The binder, a nanobody, covers a patch of helix and neighbouring loops on a maltose/galactoside acetyltransferase domain-containing protein from Gammaproteobacteria. The sequence shown may be one domain of that protein. Every structure and binding effect here is a computed prediction, with no experimental measurement behind it.

Target: MITLLKKMIATLHFYSSKAWVKLLIFCYGAMFQKIGKNVIFNPVNSIFTYANIQLGNHIFIGGKAWFSGEINIGNYVMFGPGVTILGGDHEYKNLEKPMFFVKDNAGRSSAVHIEDDVWVGANVTILKGVRIKRGAIVAAGSLVNKDVEAFEIVGGVPAKVLTQRFNAEDKQIYLTNIMNWEQQNER

Starting nanobody: QVQLQESGGGLVQAGGSLRLSCAASGSISSFNATGWYRQAPGKLRELVAAIFKYGETVYADSVKGRFTISRDNAKNTVYLQMNSLKAEDTAVYYCNASLLTDDGFRNYWGQGTQVTVSS

Folding the sequences together gives this model.
């Protein structure tokens, strides 16, 4: 009798918890400037400047994210946990007063762009104005302070090109197959 | 509903050039990919060239170096510049565009434009 009651309580807790998480994602997701279909993120342990962030479709954002500034994210993007995007900086060349007292406007920031089919590893930091182009991969723990070209794999502090995801022939095959895959997944 | 309208087909001598246009009723900058397929009599429809959302291009091996795909987002038009045309390029050319929607991918097709290359 007691064992059966314990199982019933555990089952109720499990489904209530799943429903609560889905509700949180739905409610917090509405605060983004734009959010597409099938976007997973953890609003409880992450910080977003929501209204300045546009998200496409099919995005996974690992926990403990910190996304600030103007950010545009495309489709099929994966972020490991602990990724930081810093869309702005602070004035540091004022000759008259310490940096703390220098008023800085958000309009000095440059948007961060993350294109389709990008994978950003855990604990990556991305600085303002960076564009991570289609199909690129950023190794975990990297600092990205410059644009990443399409299909590059980069890593380090600061990030440098480690290799290419595809040679030229395989890239053509991949892009052709993506065209066909999109047609097969119509609906 | 997006509508695609091809133009620029016709009859041309071998070695000549044509430029195909595909005008879209919606913003082409939002499409995942836009491109050209062709179908010759008795053959399967094949990809000729495509331009992706972020500017990547692909070409069939048979047209590399002769054909160039481009787009003008302000005019919502995709172009296929076809140079050094061969008899083997004779086909109906179809414009295609793909868009990711709430329900998945949507593919839009034009009605086709005939390209005939005479020797």
């Amino acid at each position: 009798m007691i064992t059966l009651l314990k199982k019933m309580i555990a089952t109720l807790h499990f489904y209530s918890s799943k429903a609560w998480v889905k509700l949180l994602i739905f409610c917090y997701g509405a605060m983004f400037q734009k959010i597409g279909k099938n976007v997973i993120f953890n609003p409880v342990n992450s910080i977003f400047t929501y209204a300045n962030i546009q998200l496409g479709n099919h995005i996974f954002i690992g926990g403990k994210a910190w996304f600030s500034g103007e950010i545009n994210i495309g489709n099929y993007v994966m972020f490991g946990p602990g990724v930081t995007i810093l869309g702005g900086d602070h004035e540091y060349k004022n000759l008259e007063k310490p940096m703390f007292f220098v008023k800085d406007n958000a309009g000095r920031s440059s948007a961060v762009h993350i294109e389709d089919d990008v994978w950003v590893g855990a604990n990556v930091t991305i600085l303002k104005g960076v564009r991570i182009k289609r199909g690129a991969i950023v190794a975990a723990g990297s600092l990205v302070n410059k644009d990443v070209e399409a299909f590059e794999i980069v890593g380090g502090v600061p990030a440098k090109v480690l290799t290419q995801r595809f040679n030229a022939e395989d890239k053509q095959i991949y892009l052709t197959n993506i065209m066909n895959w999109e047609q097969q997944n119509e609906r | 509903q997006v509508q695609l309208q091809e133009s620029g087909g016709g009859l041309v001598q071998a070695g000549g050039s044509l430029r195909l246009s595909c005008a879209a009723s919606g913003s082409i900058s939002s499409f995942n990919a836009t491109g050209w397929y062709r179908q010759a009599p008795g053959k399967l429809r094949e990809l000729v060239a495509a331009i992706f959302k972020y500017g990547e291009t692909v070409y069939a091996d048979s047209v590399k170096g002769r054909f160039t795909i481009s787009r003008d987002n302000a005019k919502n038009t995709v172009y296929l510049q076809m140079n050094s045309l061969k008899a083997e390029d004779t086909a109906v050319y179809y414009c295609n565009a793909s868009l990711l929607t709430d329900d998945g991918f949507r593919n839009y097709w034009g009605q086709g434009t005939q390209v005939t290359v005479s020797s």

Numbering runs sequentially along each chain, without an antibody numbering scheme. The target's helical surface presents Gln172, Leu175, Met179, Glu182 and Gln183, and its loops present Asn57, Asn75, Glu115, Asp116 and Arg134. Every change is in the nanobody, whose binding loops are CDR1, CDR2 and CDR3. Each mutant is built from and compared with the reference, the best design so far.

## Mutant 1

Problem: What does p.Leu100Phe in CDR3 do to binding?

Solution: Predicted affinity increases, and Phe100 enters the reference. Leucine rests against target Asn57 and Asn75; phenylalanine also reaches Tyr76 and Glu186. The broad ring probably covers these loops more fully, outweighing the loss of binder Ser98's hydrogen bond to target Glu182.

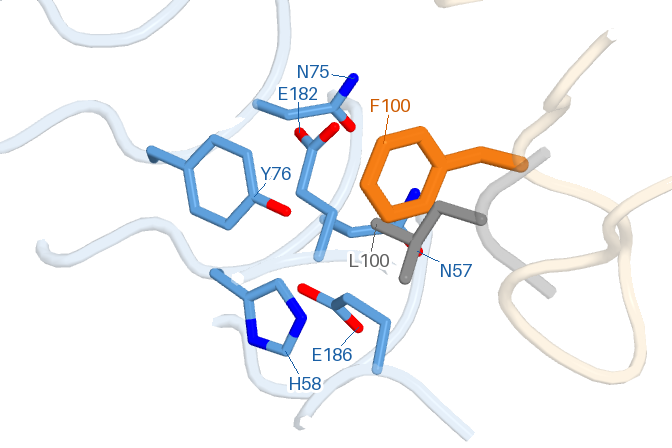
p.Leu100Phe near target Asn57, Asn75, Tyr76 and Glu186, with the old side chain gray, the new one orange and target residues blue. These views use one predicted model apiece and draw its polar contacts as dashes; the description keeps to bonds found in a majority of the models.

## Mutant 2

Problem: How does p.Ser98Arg in CDR3 fare?

Solution: It is predicted to bind worse and is dropped. Serine has no stable contact, whereas arginine forms a salt bridge with target Glu182 and hydrogen-bonds to Gln183 and the Met179 backbone. However, binder Tyr54 loses its hydrogen bond to target Asp116, and binder Glu56 its packing on target Arg134. The local gain may come at CDR2's expense.

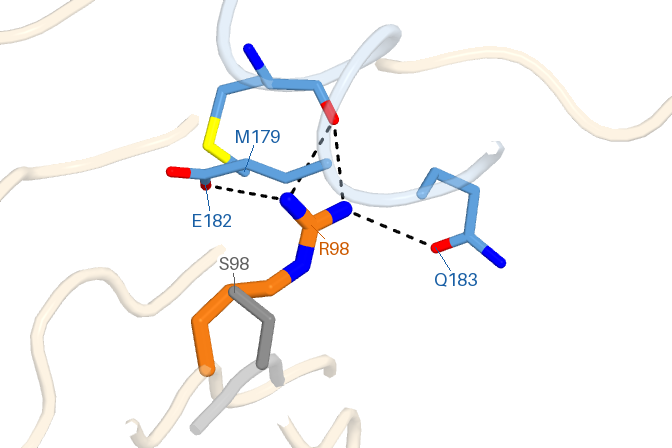
p.Ser98Arg beside target Met179, Glu182 and Gln183.

## Mutant 3

Problem: What follows from p.Tyr54Arg in CDR2?

Solution: Predicted affinity decreases sharply, so tyrosine stays. It lies against target Glu115, Asp116 and Arg134 and hydrogen-bonds to Asp116; the mutant cannot be placed reliably. Arginine might seem suited to the acids, but it lacks the ring and may be repelled by target Arg134.

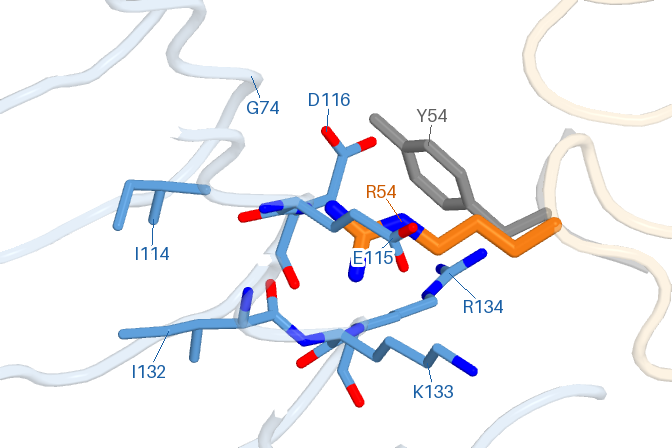
p.Tyr54Arg overlaid on the reference pose, near target Glu115, Asp116 and Arg134.

## Mutant 4

Problem: What is the effect of p.Asn32Lys/p.Phe100Arg, in CDR1 and CDR3?

Solution: The pair is far inferior by the score and is discarded. In the reference, binder Asn32 hydrogen-bonds to target Glu182 and binder Phe100 covers the loops around target Asn75. The mutant's pose is uncertain. Long, charged side chains may fit poorly here, but neither can be blamed separately.

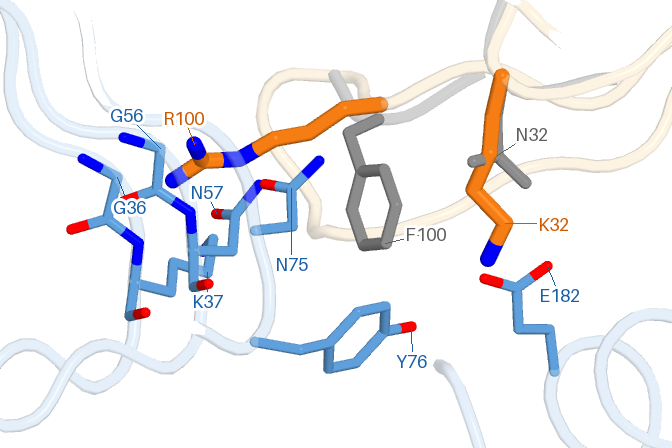
p.Asn32Lys/p.Phe100Arg overlaid on the reference pose, near target Asn57, Asn75, Tyr76 and Glu182.

## Mutant 5

Problem: How does p.Thr57Ser/p.Phe105Met, in CDR2 and CDR3, compare?

Solution: It is predicted to bind much worse, and the reference stands. Binder Ser57 keeps the backbone hydrogen bond to target Gln172, and binder Met105, like phenylalanine, touches target Glu182 and Glu186. Binder Tyr37 and Asn96 lose their respective contacts with target Met179 and Gln183, but the contacts do not explain so large a drop.

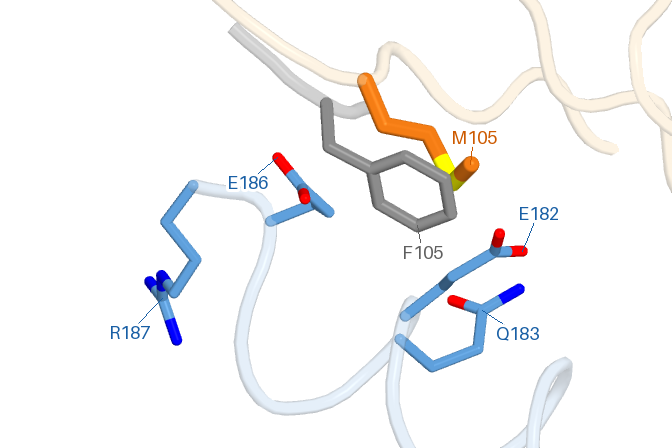
p.Phe105Met among target Glu182, Gln183, Glu186 and Arg187.

## Mutant 6

Problem: Does p.Asn107Ile in CDR3 alter binding?

Solution: Predicted affinity is essentially unchanged, and asparagine stays. A hydrogen bond to target Gln183 gives way to packing against the same residue, apparently an even trade.

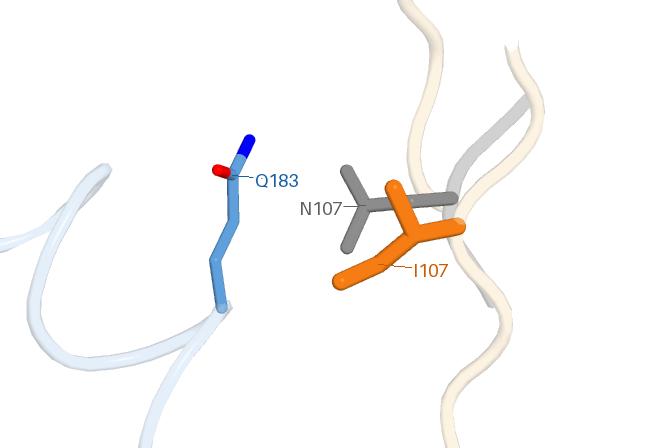
p.Asn107Ile next to target Gln183.

## Mutant 7

Problem: What happens with p.Glu56Met in CDR2?

Solution: Predicted affinity decreases steeply, so glutamate is retained. It lies against target Arg134 and Leu175, while the mutant has no dependable pose. Methionine could suit the leucine, but it removes a negative charge that probably complements the arginine.

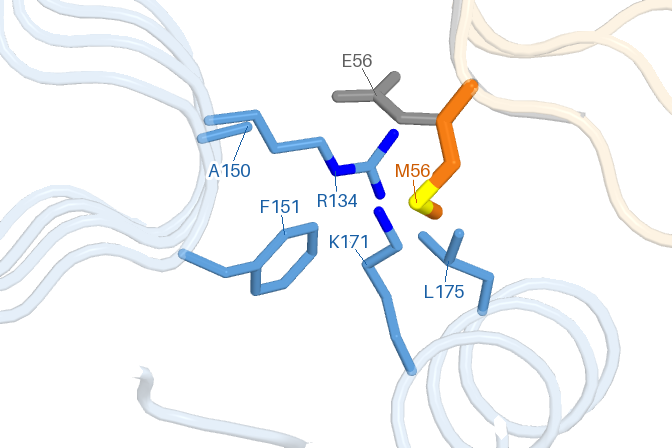
p.Glu56Met overlaid on the reference pose, near target Arg134, Phe151 and Leu175.

## Mutant 8

Problem: What comes of p.Asn32Tyr/p.Gly104Trp, in CDR1 and CDR3?

Solution: This mutant is predicted to bind far worse and is set aside. Binder Asn32 hydrogen-bonds to target Glu182, and binder Gly104 only grazes target Lys37. With both replaced, no convincing pose emerges. Either ring could crowd the interface, and losing glycine could strain CDR3.

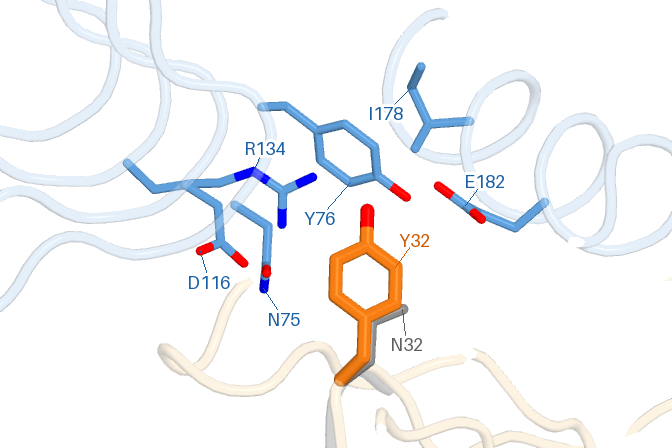
p.Asn32Tyr near target Asn75, Tyr76, Asp116 and Glu182.

## Mutant 9

Problem: How does p.Phe52Lys/p.Val58Met in CDR2 perform?

Solution: By the score it is greatly inferior, and neither change is kept. Binder Phe52 contacts target Arg134, Leu175 and Met179, and binder Val58 also meets Leu175. The mutant's placement is unresolved. A positive charge seems ill suited to a hydrophobic patch bordered by arginine, though the methionine may share responsibility.

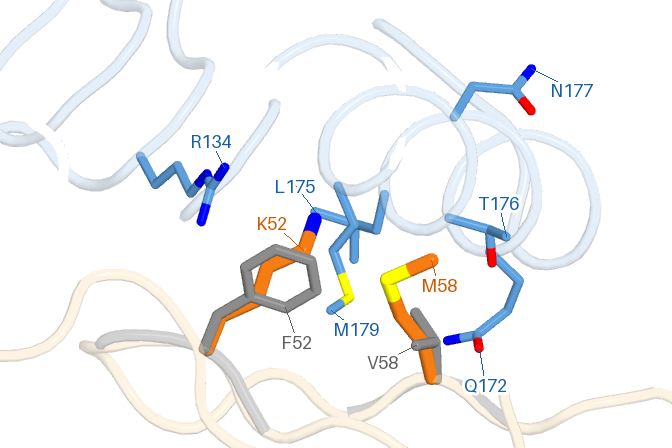
p.Phe52Lys/p.Val58Met overlaid on the reference pose, near target Arg134, Leu175 and Met179.

## Mutant 10

Problem: What results from p.Lys53Arg/p.Ser98Arg/p.Asn107Ile, across CDR2 and CDR3?

Solution: The combination is predicted to bind better, and all three changes join the reference. Binder positions 53 and 98 previously have no lasting contacts. Now Arg53 forms a salt bridge with target Asp116, and Arg98 packs on target Met179 and hydrogen-bonds to its backbone and to Gln183. Binder Ile107 again trades a hydrogen bond for packing on Gln183.

Alone, Arg98 is unfavorable and Ile107 neutral. Arg53 may tip the balance by securing CDR2, but no mutant isolates it.

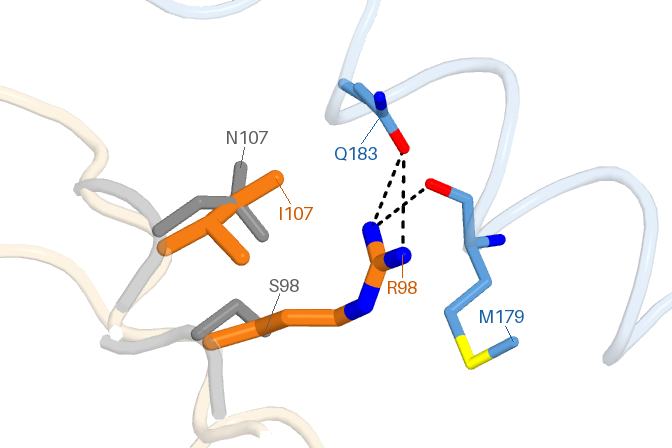
p.Ser98Arg/p.Asn107Ile beside target Met179 and Gln183.

## Mutant 11

Problem: Where does p.Tyr54Glu/p.Ile107Tyr, in CDR2 and CDR3, leave the design?

Solution: Predicted affinity decreases greatly, and the reference holds. No trustworthy pose replaces the one with binder Tyr54 on target Glu115, Asp116 and Arg134, and binder Ile107 on target Gln183. Glutamate would lack the ring and face acidic neighbours, a plausible cause, although Tyr107 may also contribute.

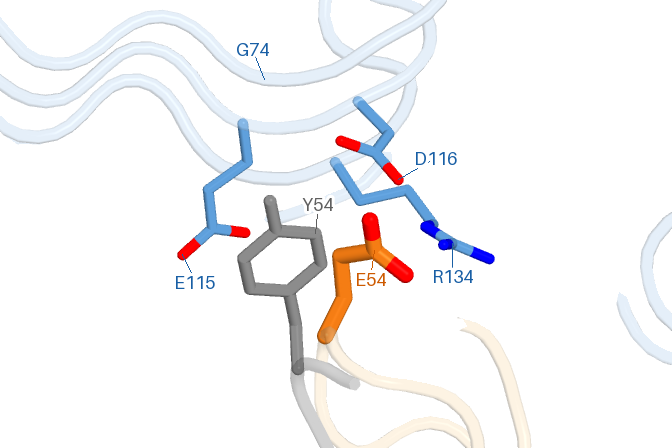
p.Tyr54Glu overlaid on the reference pose, near target Glu115, Asp116 and Arg134.

## Mutant 12

Problem: What does p.Leu99Gly/p.Asp103Tyr in CDR3 do?

Solution: It is superior by the score and becomes the reference. Binder Leu99 has no stable target contact, and binder Asp103 merely brushes target Lys37 and Arg187. Neither replacement makes a steady contact, so the contacts leave the gain unexplained. An effect on loop shape is possible.

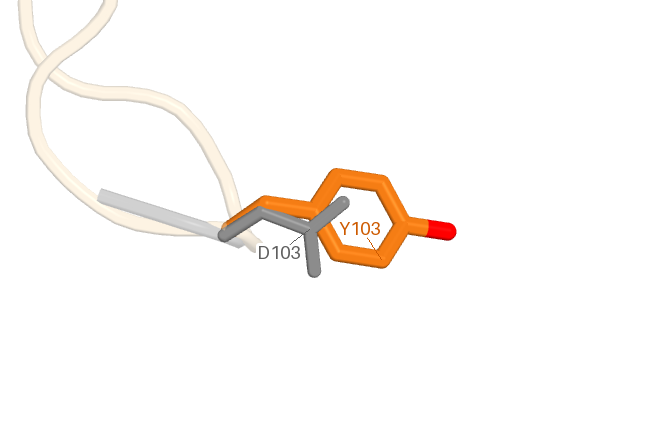
p.Asp103Tyr, with no target residue close enough to draw.

## Mutant 13

Problem: How does p.Arg98Ala in CDR3 affect binding?

Solution: The mutant is predicted to bind worse, so arginine remains. Alanine gives up the packing and backbone hydrogen bond at target Met179 and scarcely reaches Glu182 and Gln183. Binder Phe100 and Phe105 also lose target Glu186, despite new contacts from binder Asn32 and Tyr37. Read alongside mutant 2, this suggests that arginine's value depends on the surrounding sequence.

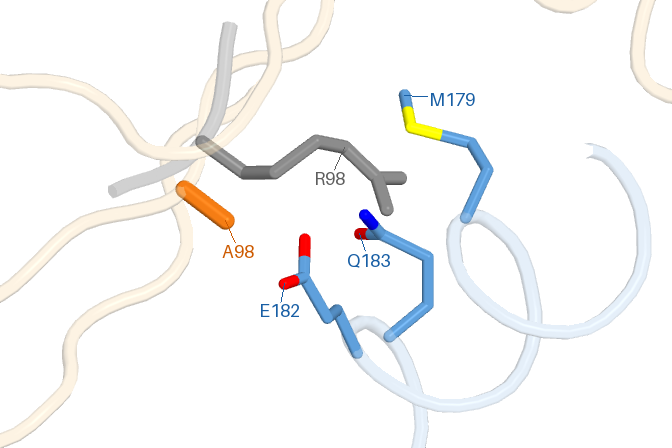
p.Arg98Ala facing target Met179, Glu182 and Gln183.

## Mutant 14

Problem: What is the outcome of p.Phe52Leu/p.Tyr54Met/p.Phe100Thr, across CDR2 and CDR3?

Solution: Predicted affinity decreases drastically, and the mutant is discarded. Binder Leu52 only skims target Leu175 and Met179, where phenylalanine packs. Binder Met54 and Thr100 hold none of the rings' contacts with the target loops. The nanobody shifts, and its Arg53 loses the salt bridge to target Asp116. The rings probably anchor the pose, though their individual shares are unknown.

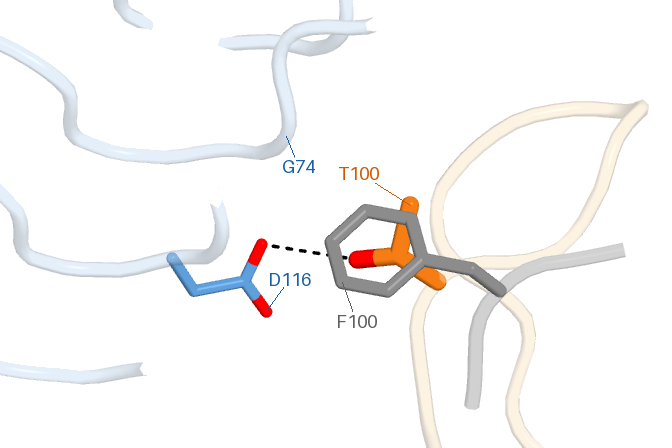
p.Phe100Thr near target Gly74 and Asp116, with the reference binder overlaid on the mutant's pose.

## Mutant 15

Problem: How does p.Arg98Thr/p.Phe100Tyr in CDR3 compare?

Solution: It is inferior by the score and is not adopted. Binder Thr98 touches target Gln183 in place of arginine's hold on Met179. Binder Tyr100 still packs on target Asn57 and Asn75, but hydrogen-bonds to His58, Tyr76 and Glu186, against which phenylalanine packs. Mutant 13 suggests that losing arginine could account for the decline, so tyrosine's own effect remains open.

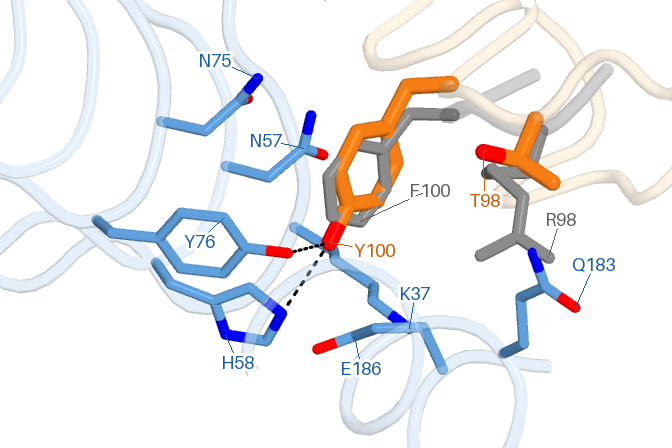
p.Arg98Thr/p.Phe100Tyr near target Asn57, His58, Asn75, Tyr76, Gln183 and Glu186.

## Mutant 16

Problem: What follows from p.Glu56Tyr/p.Arg98Met/p.Phe105His, across CDR2 and CDR3?

Solution: It is predicted to bind much worse, leaving the reference in place. The changes remove binder Glu56's salt bridge partner for target Arg134, the arginine that grips target Met179, and the phenyl ring on target Glu182 and Glu186. No pose is well supported. The loss of the acid echoes mutant 7, but any of the changes could contribute.

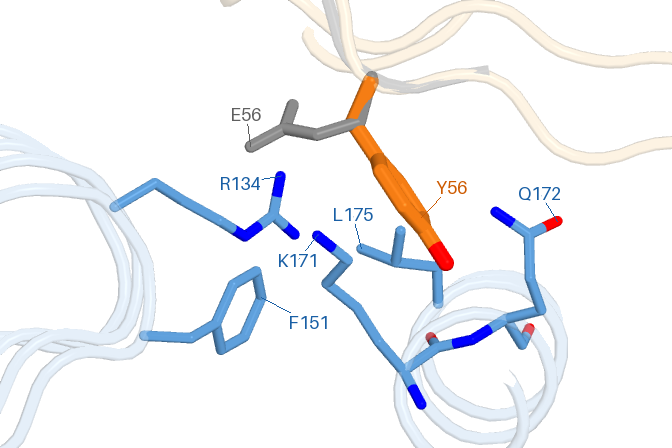
p.Glu56Tyr overlaid on the reference pose, near target Arg134, Gln172 and Leu175.

## Mutant 17

Problem: What is the effect of p.Phe105Gln in CDR3?

Solution: Predicted affinity decreases, and phenylalanine stays. Its ring rests on target Glu182 and Glu186, whereas glutamine finds no steady partner. The pose moves: binder Arg53 switches from target Asp116 to Glu115, and binder Tyr54 loses a hydrogen bond to Asp116. The ring probably helps position the whole nanobody.

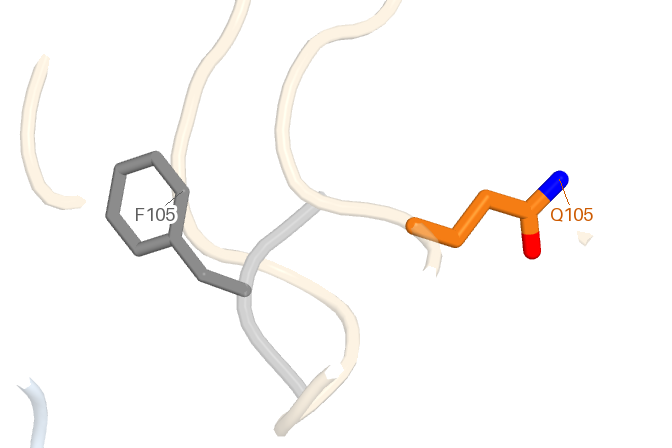
p.Phe105Gln with the reference binder overlaid on the mutant's pose and no target residue near enough to draw.

## What the predictions favor

The best design is mutant 12, which carries p.Lys53Arg/p.Ser98Arg/p.Leu99Gly/p.Leu100Phe/p.Asp103Tyr/p.Asn107Ile. It is predicted to bind far better than the starting nanobody, with a confidently modelled interface.

Final nanobody: QVQLQESGGGLVQAGGSLRLSCAASGSISSFNATGWYRQAPGKLRELVAAIFRYGETVYADSVKGRFTISRDNAKNTVYLQMNSLKAEDTAVYYCNARGFTDYGFRIYWGQGTQVTVSS

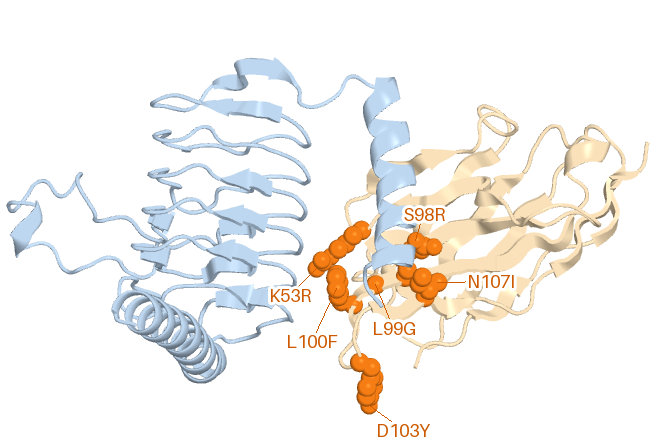
The final complex, with the target pale blue, the binder pale orange and side chains that differ from the start as orange spheres.

On the target's helical surface, the predictions favor hydrophobic cover: binder Ala33, Leu47, Ala50 and Phe52 around Met179, and binder Phe52 and Val58 on Leu175. Binder Asn32 hydrogen-bonds to target Glu182, and the backbone of binder Thr57 to target Gln172. Binder Arg98 adds a grip on Met179, but is favored only in the company of the later changes. Position 107 accepts asparagine or isoleucine against target Gln183.

Toward the edges, the predictions favor rings and matched charges. Binder Tyr54 lies over target Glu115, Asp116 and Arg134, binder Phe100 over the loops around target Asn57 and Tyr76, and binder Phe105 over target Glu182 and Glu186. Binder Glu56 pairs with target Arg134, and binder Arg53 with target Asp116. Binder Gly99 and Tyr103 help as a pair, for reasons the contacts do not show.

The predictions argue against replacing these rings with charged or smaller side chains, removing the acid at binder position 56, or accepting new contacts that cost established ones elsewhere.